# Residue replacements in a minibinder against an Actinomycetes kinase

The target was a predicted kinase from Actinomycetes, or possibly one domain of it.

Target sequence: MPALVITRGLPGSGKTTYAKRWVAEDPERRFRVNRDDLRAMGHGGRAGVRWQEDAVTTAQKAQVLALLRAGLSVIADDTNLPDASVEQWRQLAEQAGAHLVAVDLREVPVETCIARDAARGAGGGRLVGGDVIRRIADEGRCRVLDAA

Starting binder sequence: MSALSVALEAADRLGVPYDIEIRIVDDPDDDDPPASFSLLRNGKVKELPNDGKNGYYDPDEFEKLVERR

A model of the two together, with the target as the first chain:
Amino acid sequence: MPALVITRGLPGSGKTTYAKRWVAEDPERRFRVNRDDLRAMGHGGRAGVRWQEDAVTTAQKAQVLALLRAGLSVIADDTNLPDASVEQWRQLAEQAGAHLVAVDLREVPVETCIARDAARGAGGGRLVGGDVIRRIADEGRCRVLDAA
Amino acid sequence: MSALSVALEAADRLGVPYDIEIRIVDDPDDDDPPASFSLLRNGKVKELPNDGKNGYYDPDEFEKLVERR
């Protein structure tokens, strides 16, 4: 049975390292998808323009559904912080007859995420920036309530 | 075998889709840090213990834990 795996966590929490390692354990049956890579490929990497973000979402969902139906397991290597994002993935996994797995990296401390992001930027990779990461973390903390 | 691979193998043996949550504990000295598991079926949360195994269950042991809980 195929699985839809989603990562949940801040930029710099180790989502991509986790995702790539998991795919490398069985690359014949596992596939990684990522919104930033779709942006770069599809329209040159601009974030924040609504019709472009909608197109990226459409492309990613179509990509994931087709891969699951072909019998591959897929990891969506994205922040997936809103509960609405998880619910959308759950509906897609149900549609495909796949397991849904959330790999939760939200407990990685914000300062660790900022340090890892800075190290990645210094090494020539993507740099999100500490101010942005803190803003994302603050938004998540305002929404993190136990469903007790 | 990673905690994710163990959980998926066990879910396959149960024969139905499960929602699985894997919570990663940050450990800078470990490339495959410990994890805890929650299985969701029919809206119920079932936490699985991480009894010193750091999320590295044998698939048969994992399946037995899920069946008992």
């Amino acid at each position: 049975m195929p699985a839809l795996v989603i990562t949940r966590g801040l930029p710099g929490s180790g989502k991509t390292t986790y995702a790539k390692r998991w795919v490398a354990e069985d690359p014949e049956r596992r596939f990684r998808v990522n919104r930033d890579d779709l942006r770069a490929m599809g329209h040159g990497g601009r974030a924040g323009v609504r019709w472009q973000e909608d197109a990226v979402t459409t492309a990613q969902k179509a990509q994931v559904l087709a891969l699951l139906r072909a019998g591959l397991s897929v990891i969506a290597d994205d922040t997936n912080l809103p509960d609405a994002s998880v619910e959308q993935w759950r509906q897609l996994a149900e549609q495909a007859g796949a397991h849904l797995v959330a790999v939760d990296l939200r407990e990685v401390p914000v300062e660790t995420c900022i340090a890892r992001d800075a190290a990645r930027g210094a090494g020539g990779g993507r740099l999100v920036g500490g101010d942005v990461i803190r803003r994302i973390a603050d938004e998540g903390r305002c929404r993190v309530l136990d469903a007790a | 075998m990673s905690a994710l691979s163990v959980a998926l193998e066990a879910a396959d043996r149960l024969g139905v889709p499960y929602d699985i949550e894997i919570r990663i504990v940050d450990d800078p000295d470990d490339d495959d840090p410990p994890a805890s598991f929650s299985l969701l079926r029919n809206g119920k949360v079932k936490e699985l213990p991480n009894d010193g195994k750091n999320g590295y269950y044998d698939p048969d042991e994992f399946e037995k834990l899920v069946e008992r809980r």

Every effect described here rests on a computed assessment of a predicted interface, so neither structures nor outcomes were measured.

## Round 1: histidine at 19, alanine at 23

The starting binder, the first template, received histidine in place of Asp19 and alanine in place of Arg23, both on its first strand. Asp19 had formed a salt bridge with target Arg90, while Arg23 had grazed target Asp104 and Glu107.

The variant scored below the template and could not be placed reliably on the target. Losing the charge pair with Arg90 may have contributed.

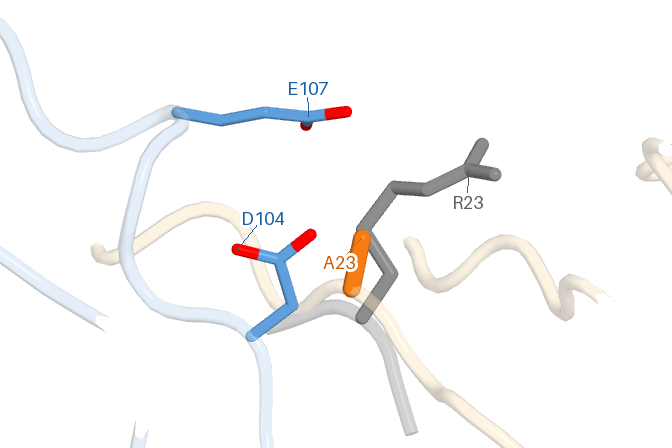
Alanine in place of binder Arg23 near target Asp104 and Glu107, with the old side chain gray, the new one orange and target residues blue. Throughout, dashed lines are the polar contacts of just the one model drawn; the text counts only contacts that most of the models share.

## Round 2: valine at 5, glutamine at 17

Valine went in place of Ser5 on the binder's first helix, and glutamine in place of loop residue Pro17. Ser5 had hydrogen-bonded to target Glu25 and Arg30, and Pro17 had rested against target Met1.

The modelled interaction got weaker, with no dependable binding geometry. Valine lacks serine's hydroxyl and glutamine lacks proline's rigidity, and either loss could have mattered.

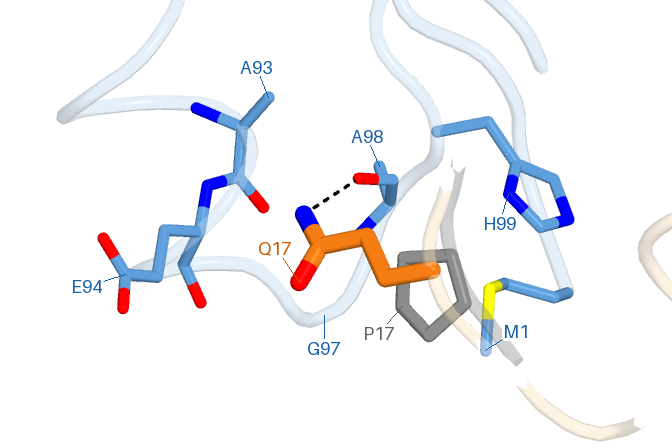
Glutamine in place of binder Pro17, with target Met1, Gly97 and His99.

## Round 3: asparagine at 2, proline at 11

This round put asparagine in place of binder Ser2, a hydrogen-bond partner of target Glu25, and proline in place of Ala11, which had brushed target His99.

The pair was predicted to diminish binding, and the binder's position became uncertain. Proline cannot donate a backbone hydrogen bond, so it may have disrupted the first helix.

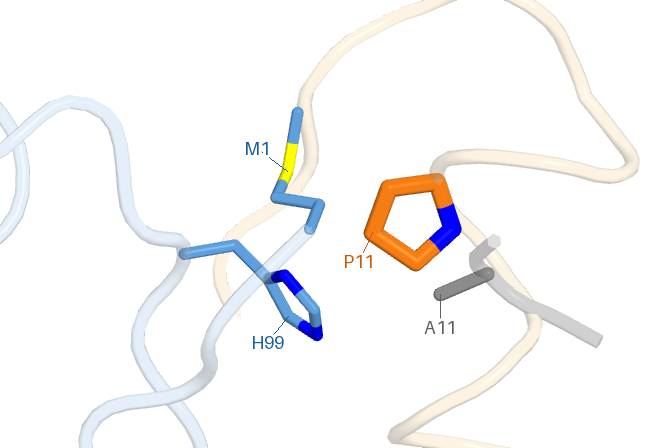
Proline in place of binder Ala11, with target Met1 and His99.

## Round 4: phenylalanine at 4, serine at 22

The binder took phenylalanine in place of Leu4 and serine in place of Ile22. From the helix, Leu4 had nestled among target Val5, Tyr18, Trp22 and Val101. From the strand, Ile22 had touched Val101 and paired its backbone with target Ala102 and Asp104.

The modelled interface deteriorated, leaving no trustworthy contacts. The ring may have crowded this hydrophobic patch, or the small, polar serine may have covered it poorly.

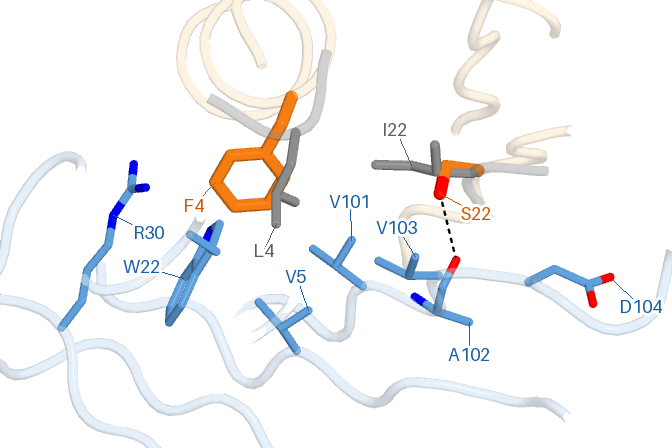
Phenylalanine in place of binder Leu4 and serine in place of Ile22, with target Val5, Trp22, Val101 and Val103.

## Round 5: leucine at 11 and 25

Leucine was introduced in place of both Ala11 and Val25 of the binder. Ala11 had only just reached target His99, and Val25, in a loop, had no lasting partner.

The replacements were predicted to boost binding, and this variant became the template. Leu11 lay against His99, while Leu25 skimmed target Glu107. Elsewhere, binder Asp19 gained a hydrogen bond to the backbone of target Leu100, and binder Ile22 met target Val103. The longer side chain at 11 plausibly filled a gap while suiting the helix, although neither leucine was tested alone.

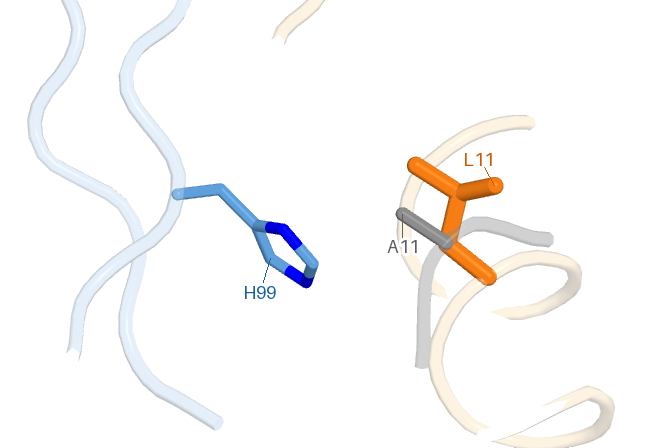
Leucine in place of binder Ala11, with target His99.

## Round 6: histidine at 19, tyrosine at 21

The binder's strand received histidine in place of Asp19 and tyrosine in place of Glu21. Asp19 had engaged target Arg90 and Leu100, whereas Glu21 had sat near another negative charge, target Asp104.

This variant scored far below the template and found no convincing placement. Losing the aspartate's salt bridge and hydrogen bond may have outweighed any relief of repulsion.

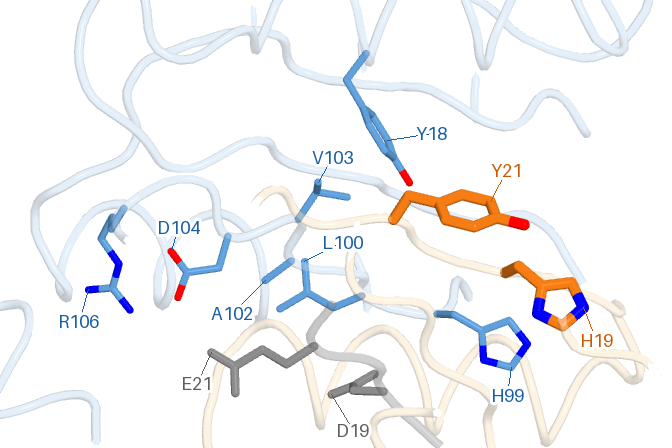
Histidine in place of binder Asp19 and tyrosine in place of Glu21, overlaid on the template's pose with target Leu100, Asp104 and Arg106.

## Round 7: glutamate at 2, tryptophan at 23

Next came glutamate in place of binder Ser2 and tryptophan in place of Arg23. In this template, Ser2 had hydrogen-bonded to target Glu25, and Arg23 had formed a salt bridge with target Glu107.

The modelled interaction got much weaker, and its geometry was unresolved. Both replacements made the binder more negative beside acidic target residues, a possible cause.

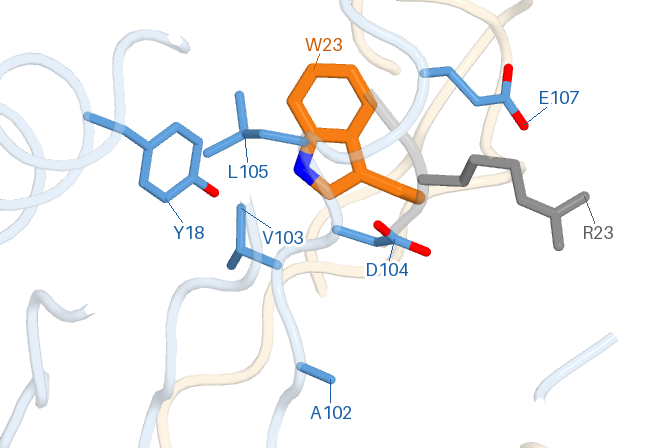
Tryptophan in place of binder Arg23, overlaid on the template's pose with target Asp104 and Glu107.

## Round 8: aspartate at 5, proline at 47

Aspartate was tried in place of binder Ser5, with proline in place of Glu47. Ser5 had bonded to target Glu25 and Arg30, while Glu47, in a loop, had made no consistent contact.

By the model, the variant was far less likely to bind, and no clear complex emerged. Aspartate may have repelled Glu25, or proline may have strained its loop.

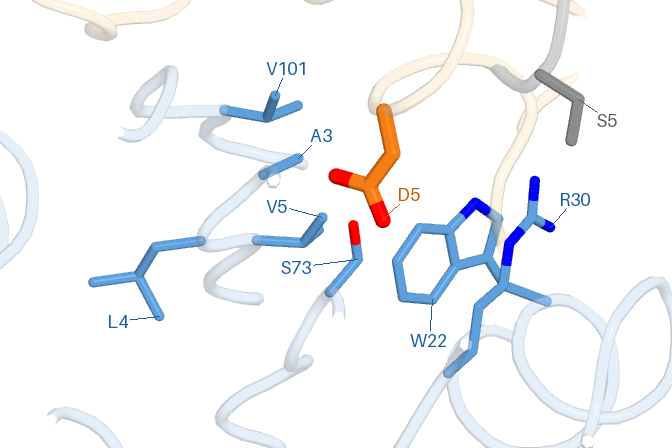
Aspartate in place of binder Ser5, superimposed on the template's pose with target Trp22 and Arg30.

## Round 9: serine at 48, glutamate at 53

Two binder loop positions changed, with serine in place of Leu48 and glutamate in place of Lys53. Neither old residue had held a stable contact with the target.

The modelled interface deteriorated sharply, and the binder had no reliable position. The contacts did not explain this, though an effect on the binder's own fold was conceivable.

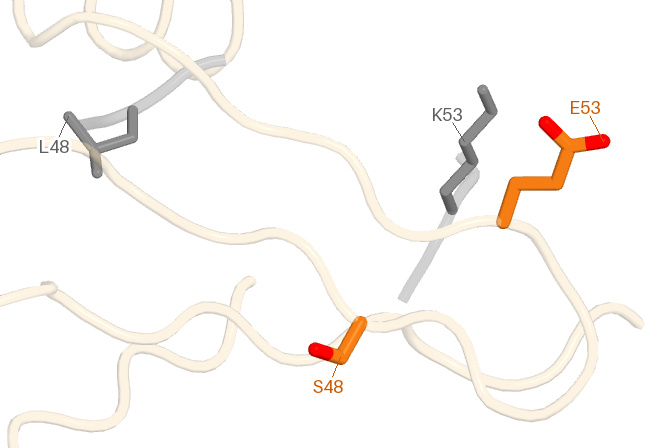
Serine in place of binder Leu48 and glutamate in place of Lys53, overlaid on the template's pose with no target residue near enough to draw.

## Round 10: arginine at 17, asparagine at 20

The binder received arginine in place of Pro17 and asparagine in place of Ile20. Pro17 had lightly touched target Met1 and His99. Ile20 had leaned on target Val101 and shared backbone hydrogen bonds with target Leu100 and Ala102.

The pair was predicted to diminish binding greatly, with no credible docked arrangement. Asparagine is polar and less suited to strands than isoleucine, so it may have undermined both packing and pairing.

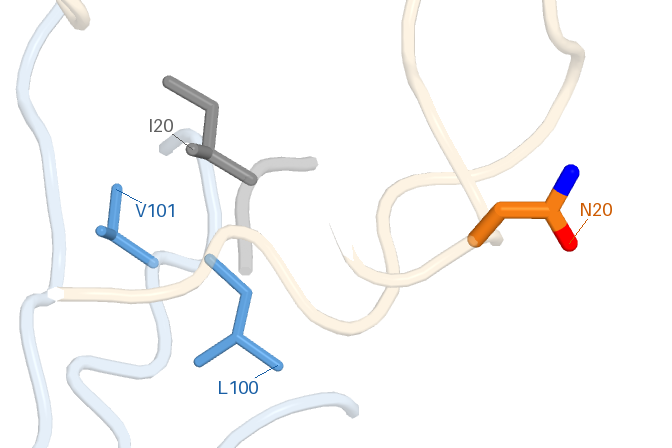
Asparagine in place of binder Ile20, superimposed on the template's pose with target Leu100 and Val101.

## Round 11: phenylalanine at 20, tyrosine at 24

Phenylalanine went in place of Ile20 and tyrosine in place of Ile24 on the binder's strand. Ile20 had covered target Val101, and Ile24 target Val103 and Leu105.

The variant scored below the template. Both positions kept their packing and backbone bonds, and Tyr24 added a hydrogen bond to target Tyr18, but binder Ile22 lost touch with Val103. The bulkier rings perhaps disturbed the strand's close fit.

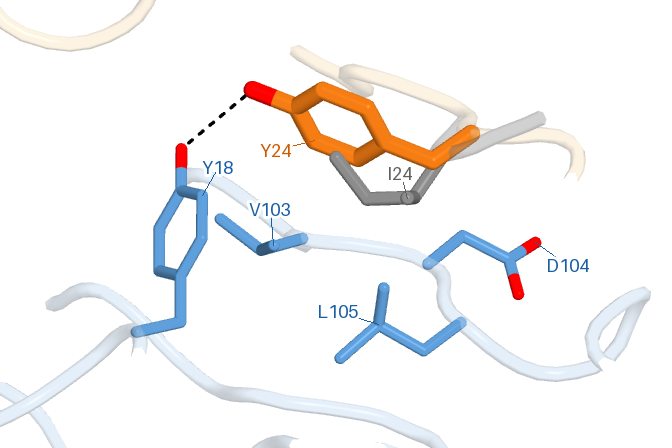
Tyrosine in place of binder Ile24, with target Tyr18, Val103 and Leu105.

## Round 12: glutamate at 19, glutamine at 23

This round placed glutamate in place of binder Asp19 and glutamine in place of Arg23. The old residues had formed salt bridges with target Arg90 and Glu107, respectively, and Asp19 had also bonded to the backbone of target Leu100.

The modelled interaction got weaker. Glu19 kept the salt bridge but lost the Leu100 hydrogen bond, suggesting that length mattered as well as charge. Gln23 hydrogen-bonded to Glu107 without a charge pair, and binder Ile22 again parted from target Val103.

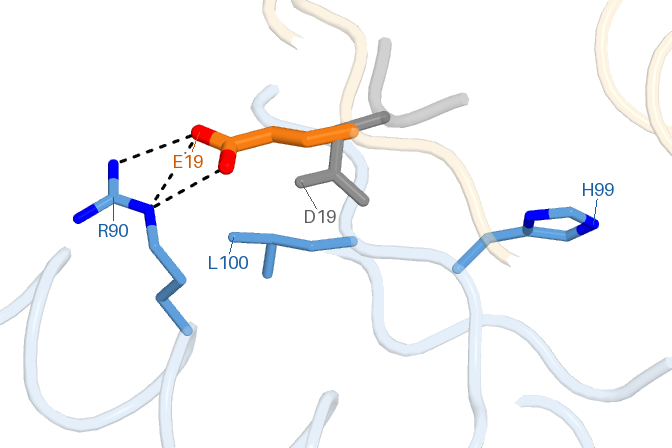
Glutamate in place of binder Asp19, with target Arg90, His99 and Leu100.

## Round 13: proline at 16, tyrosine at 21

The binder took proline in place of Val16 and tyrosine in place of Glu21. Val16, in the loop before the strand, had grazed target His99, and Glu21 had faced the like charge of target Asp104.

The modelled interface improved greatly, making this variant the template. Tyr21 hydrogen-bonded to target Arg8, Asp104 and Arg106, and also lay against target Ala102 and Leu145. Pro16 met target Met1. The binder shifted, bringing its Leu8 against target Trp22 and breaking the bonds from its Ser2 and Ser5 to target Glu25.

Exchanging a repelled charge for a ring that could both pack and hydrogen-bond probably helped. However, the same tyrosine had accompanied a steep predicted loss alongside His19 in round 6, and proline's share here was not isolated.

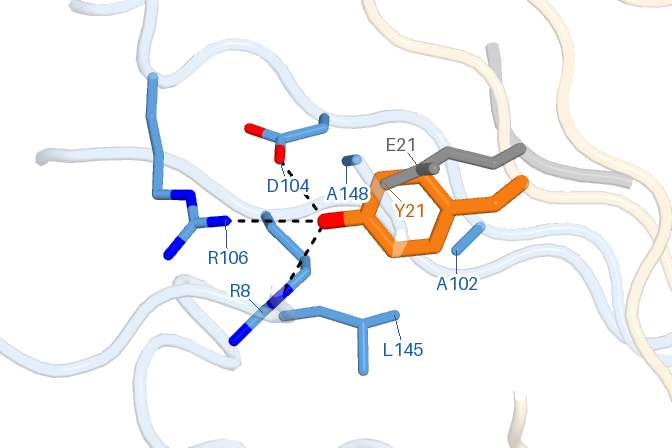
Tyrosine in place of binder Glu21, with target Arg8, Asp104, Arg106 and Leu145.

## Round 14: histidine at 19, lysine at 42

Histidine in place of binder Asp19 was combined with lysine in place of Asn42. In the shifted template, Asp19 had rested on target Leu100 and bonded to its backbone, while loop residue Asn42 had brushed target Arg90.

The variant scored far below the template. His19 touched Arg90 and Leu100 without the hydrogen bond, and Lys42 found no regular partner. The missing bond, or a positive charge introduced near Arg90, could have been responsible.

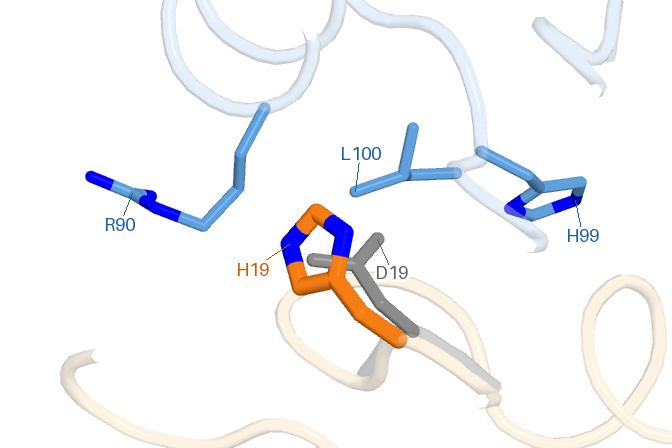
Histidine in place of binder Asp19, with target Arg90, His99 and Leu100.

## Round 15: histidine at 19, alanine at 23

Histidine in place of binder Asp19 and alanine in place of Arg23 were revisited on the current template. Asp19 had bonded to target Leu100, and Arg23 had made glancing contact with target Asp104, Glu107 and Leu145.

Binding became much less likely, by the model, and no orientation was well supported. Every His19 variant had scored below its template, which suggested a preference for aspartate, although each carried a second replacement.

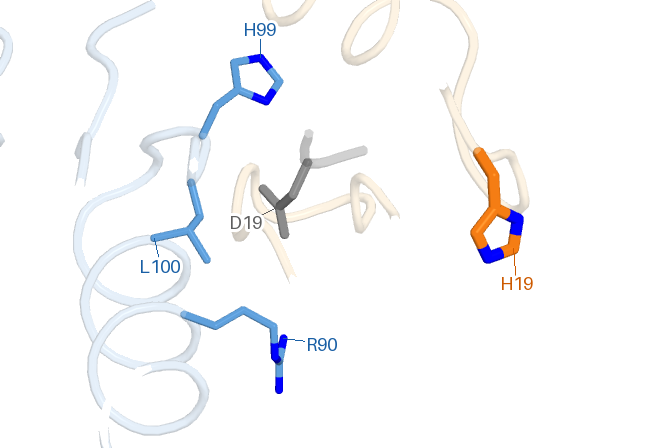
Histidine in place of binder Asp19, overlaid on the template's pose with target Arg90 and Leu100.

## Round 16: lysine at 42, serine at 56

The binder's loops received lysine in place of Asn42, which had skimmed target Arg90, and serine in place of Tyr56, which had lain against target Ala147.

The modelled interaction got far weaker. Lys42 hydrogen-bonded to the backbone of target Ala98, but Ser56 held no contact. Binder Pro16 and Tyr21 also lost their packing against target Met1 and Leu145, respectively. The ring at 56 may have braced the interface, though Lys42 had also featured in the decline of round 14.

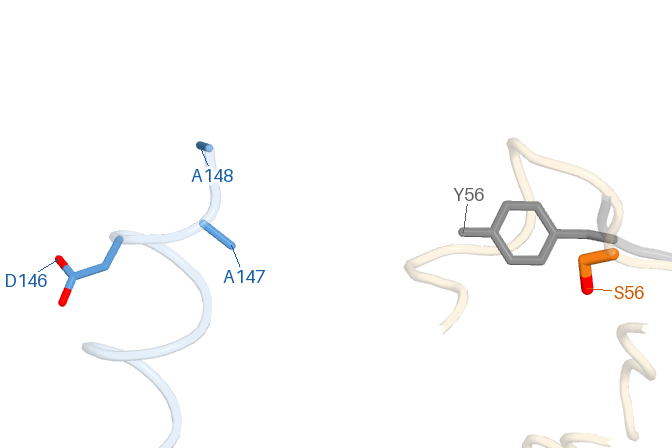
Serine in place of binder Tyr56, with target Asp146, Ala147 and Ala148.

## Round 17: leucine at 29, proline at 47

Leucine went in place of Asp29 and proline in place of Glu47, both in binder loops. Asp29 had formed a salt bridge with target Arg21, while Glu47 had no persistent partner.

The replacements were predicted to diminish binding severely, leaving the binder's placement in doubt. The lost salt bridge was one candidate cause, and loop strain from Pro47, shared with round 8, was another.

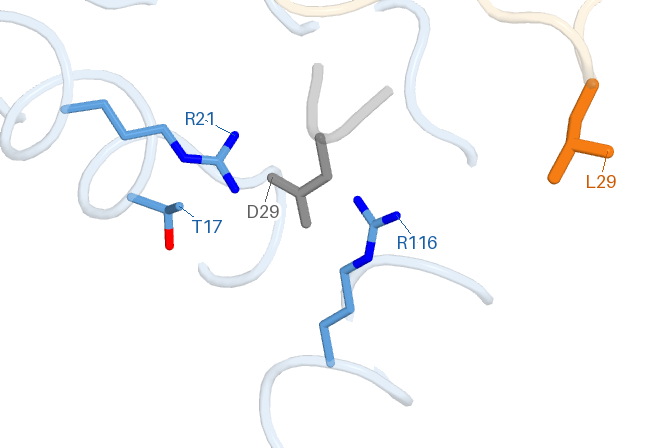
Leucine in place of binder Asp29, superimposed on the template's pose with target Thr17, Arg21 and Arg116.

## What the predictions favored

The best design came from round 13 and scored far above the start. It carried leucine in place of Ala11 and Val25, proline in place of Val16 and tyrosine in place of Glu21.

Final binder sequence: MSALSVALEALDRLGPPYDIYIRILDDPDDDDPPASFSLLRNGKVKELPNDGKNGYYDPDEFEKLVERR

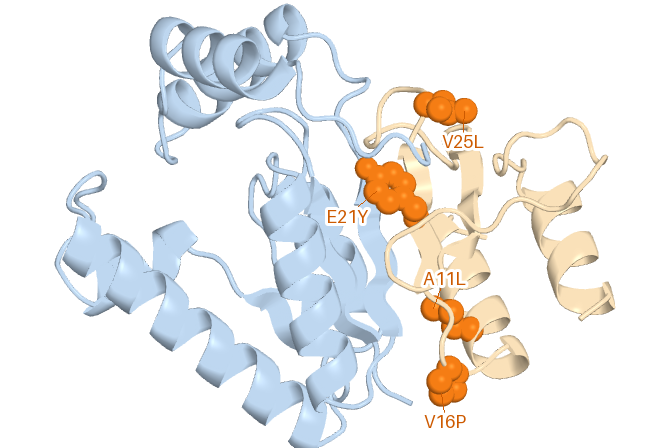
The final complex, with the target pale blue, the binder pale orange and side chains that differ from the start as orange spheres.

The predictions favored a binder strand whose Ile20, Ile22 and Ile24 paired with the backbone of target Leu100, Ala102 and Asp104, with aliphatic side chains covering target Val101, Val103 and Leu105. On that strand, they favored a short aspartate at 19 to bond to Leu100, and tyrosine at 21 to reach target Arg8, Asp104 and Arg106.

On the binder's helix, leucines at 4 and 8 covered the hydrophobic patch around target Trp22, and leucine at 11 met target His99. Among its loops, Pro16 touched target Met1, Pro28 target Leu105 and Val108, and Val45 and Tyr56 target Ala147. Aspartates at binder positions 27 and 29 complemented target Arg116 and Arg21.

Because replacements came in pairs, the lessons for single positions remained inferences. The predictions disfavored binders with polar or aromatic substitutes for the strand isoleucines, histidine or glutamate at 19, added negative charge near target Glu25, or proline at 11 or 47. They also disfavored variants that gave up Leu4, Pro17, Arg23, Asp29 or Tyr56, and even one that changed only loop positions 48 and 53, away from the target.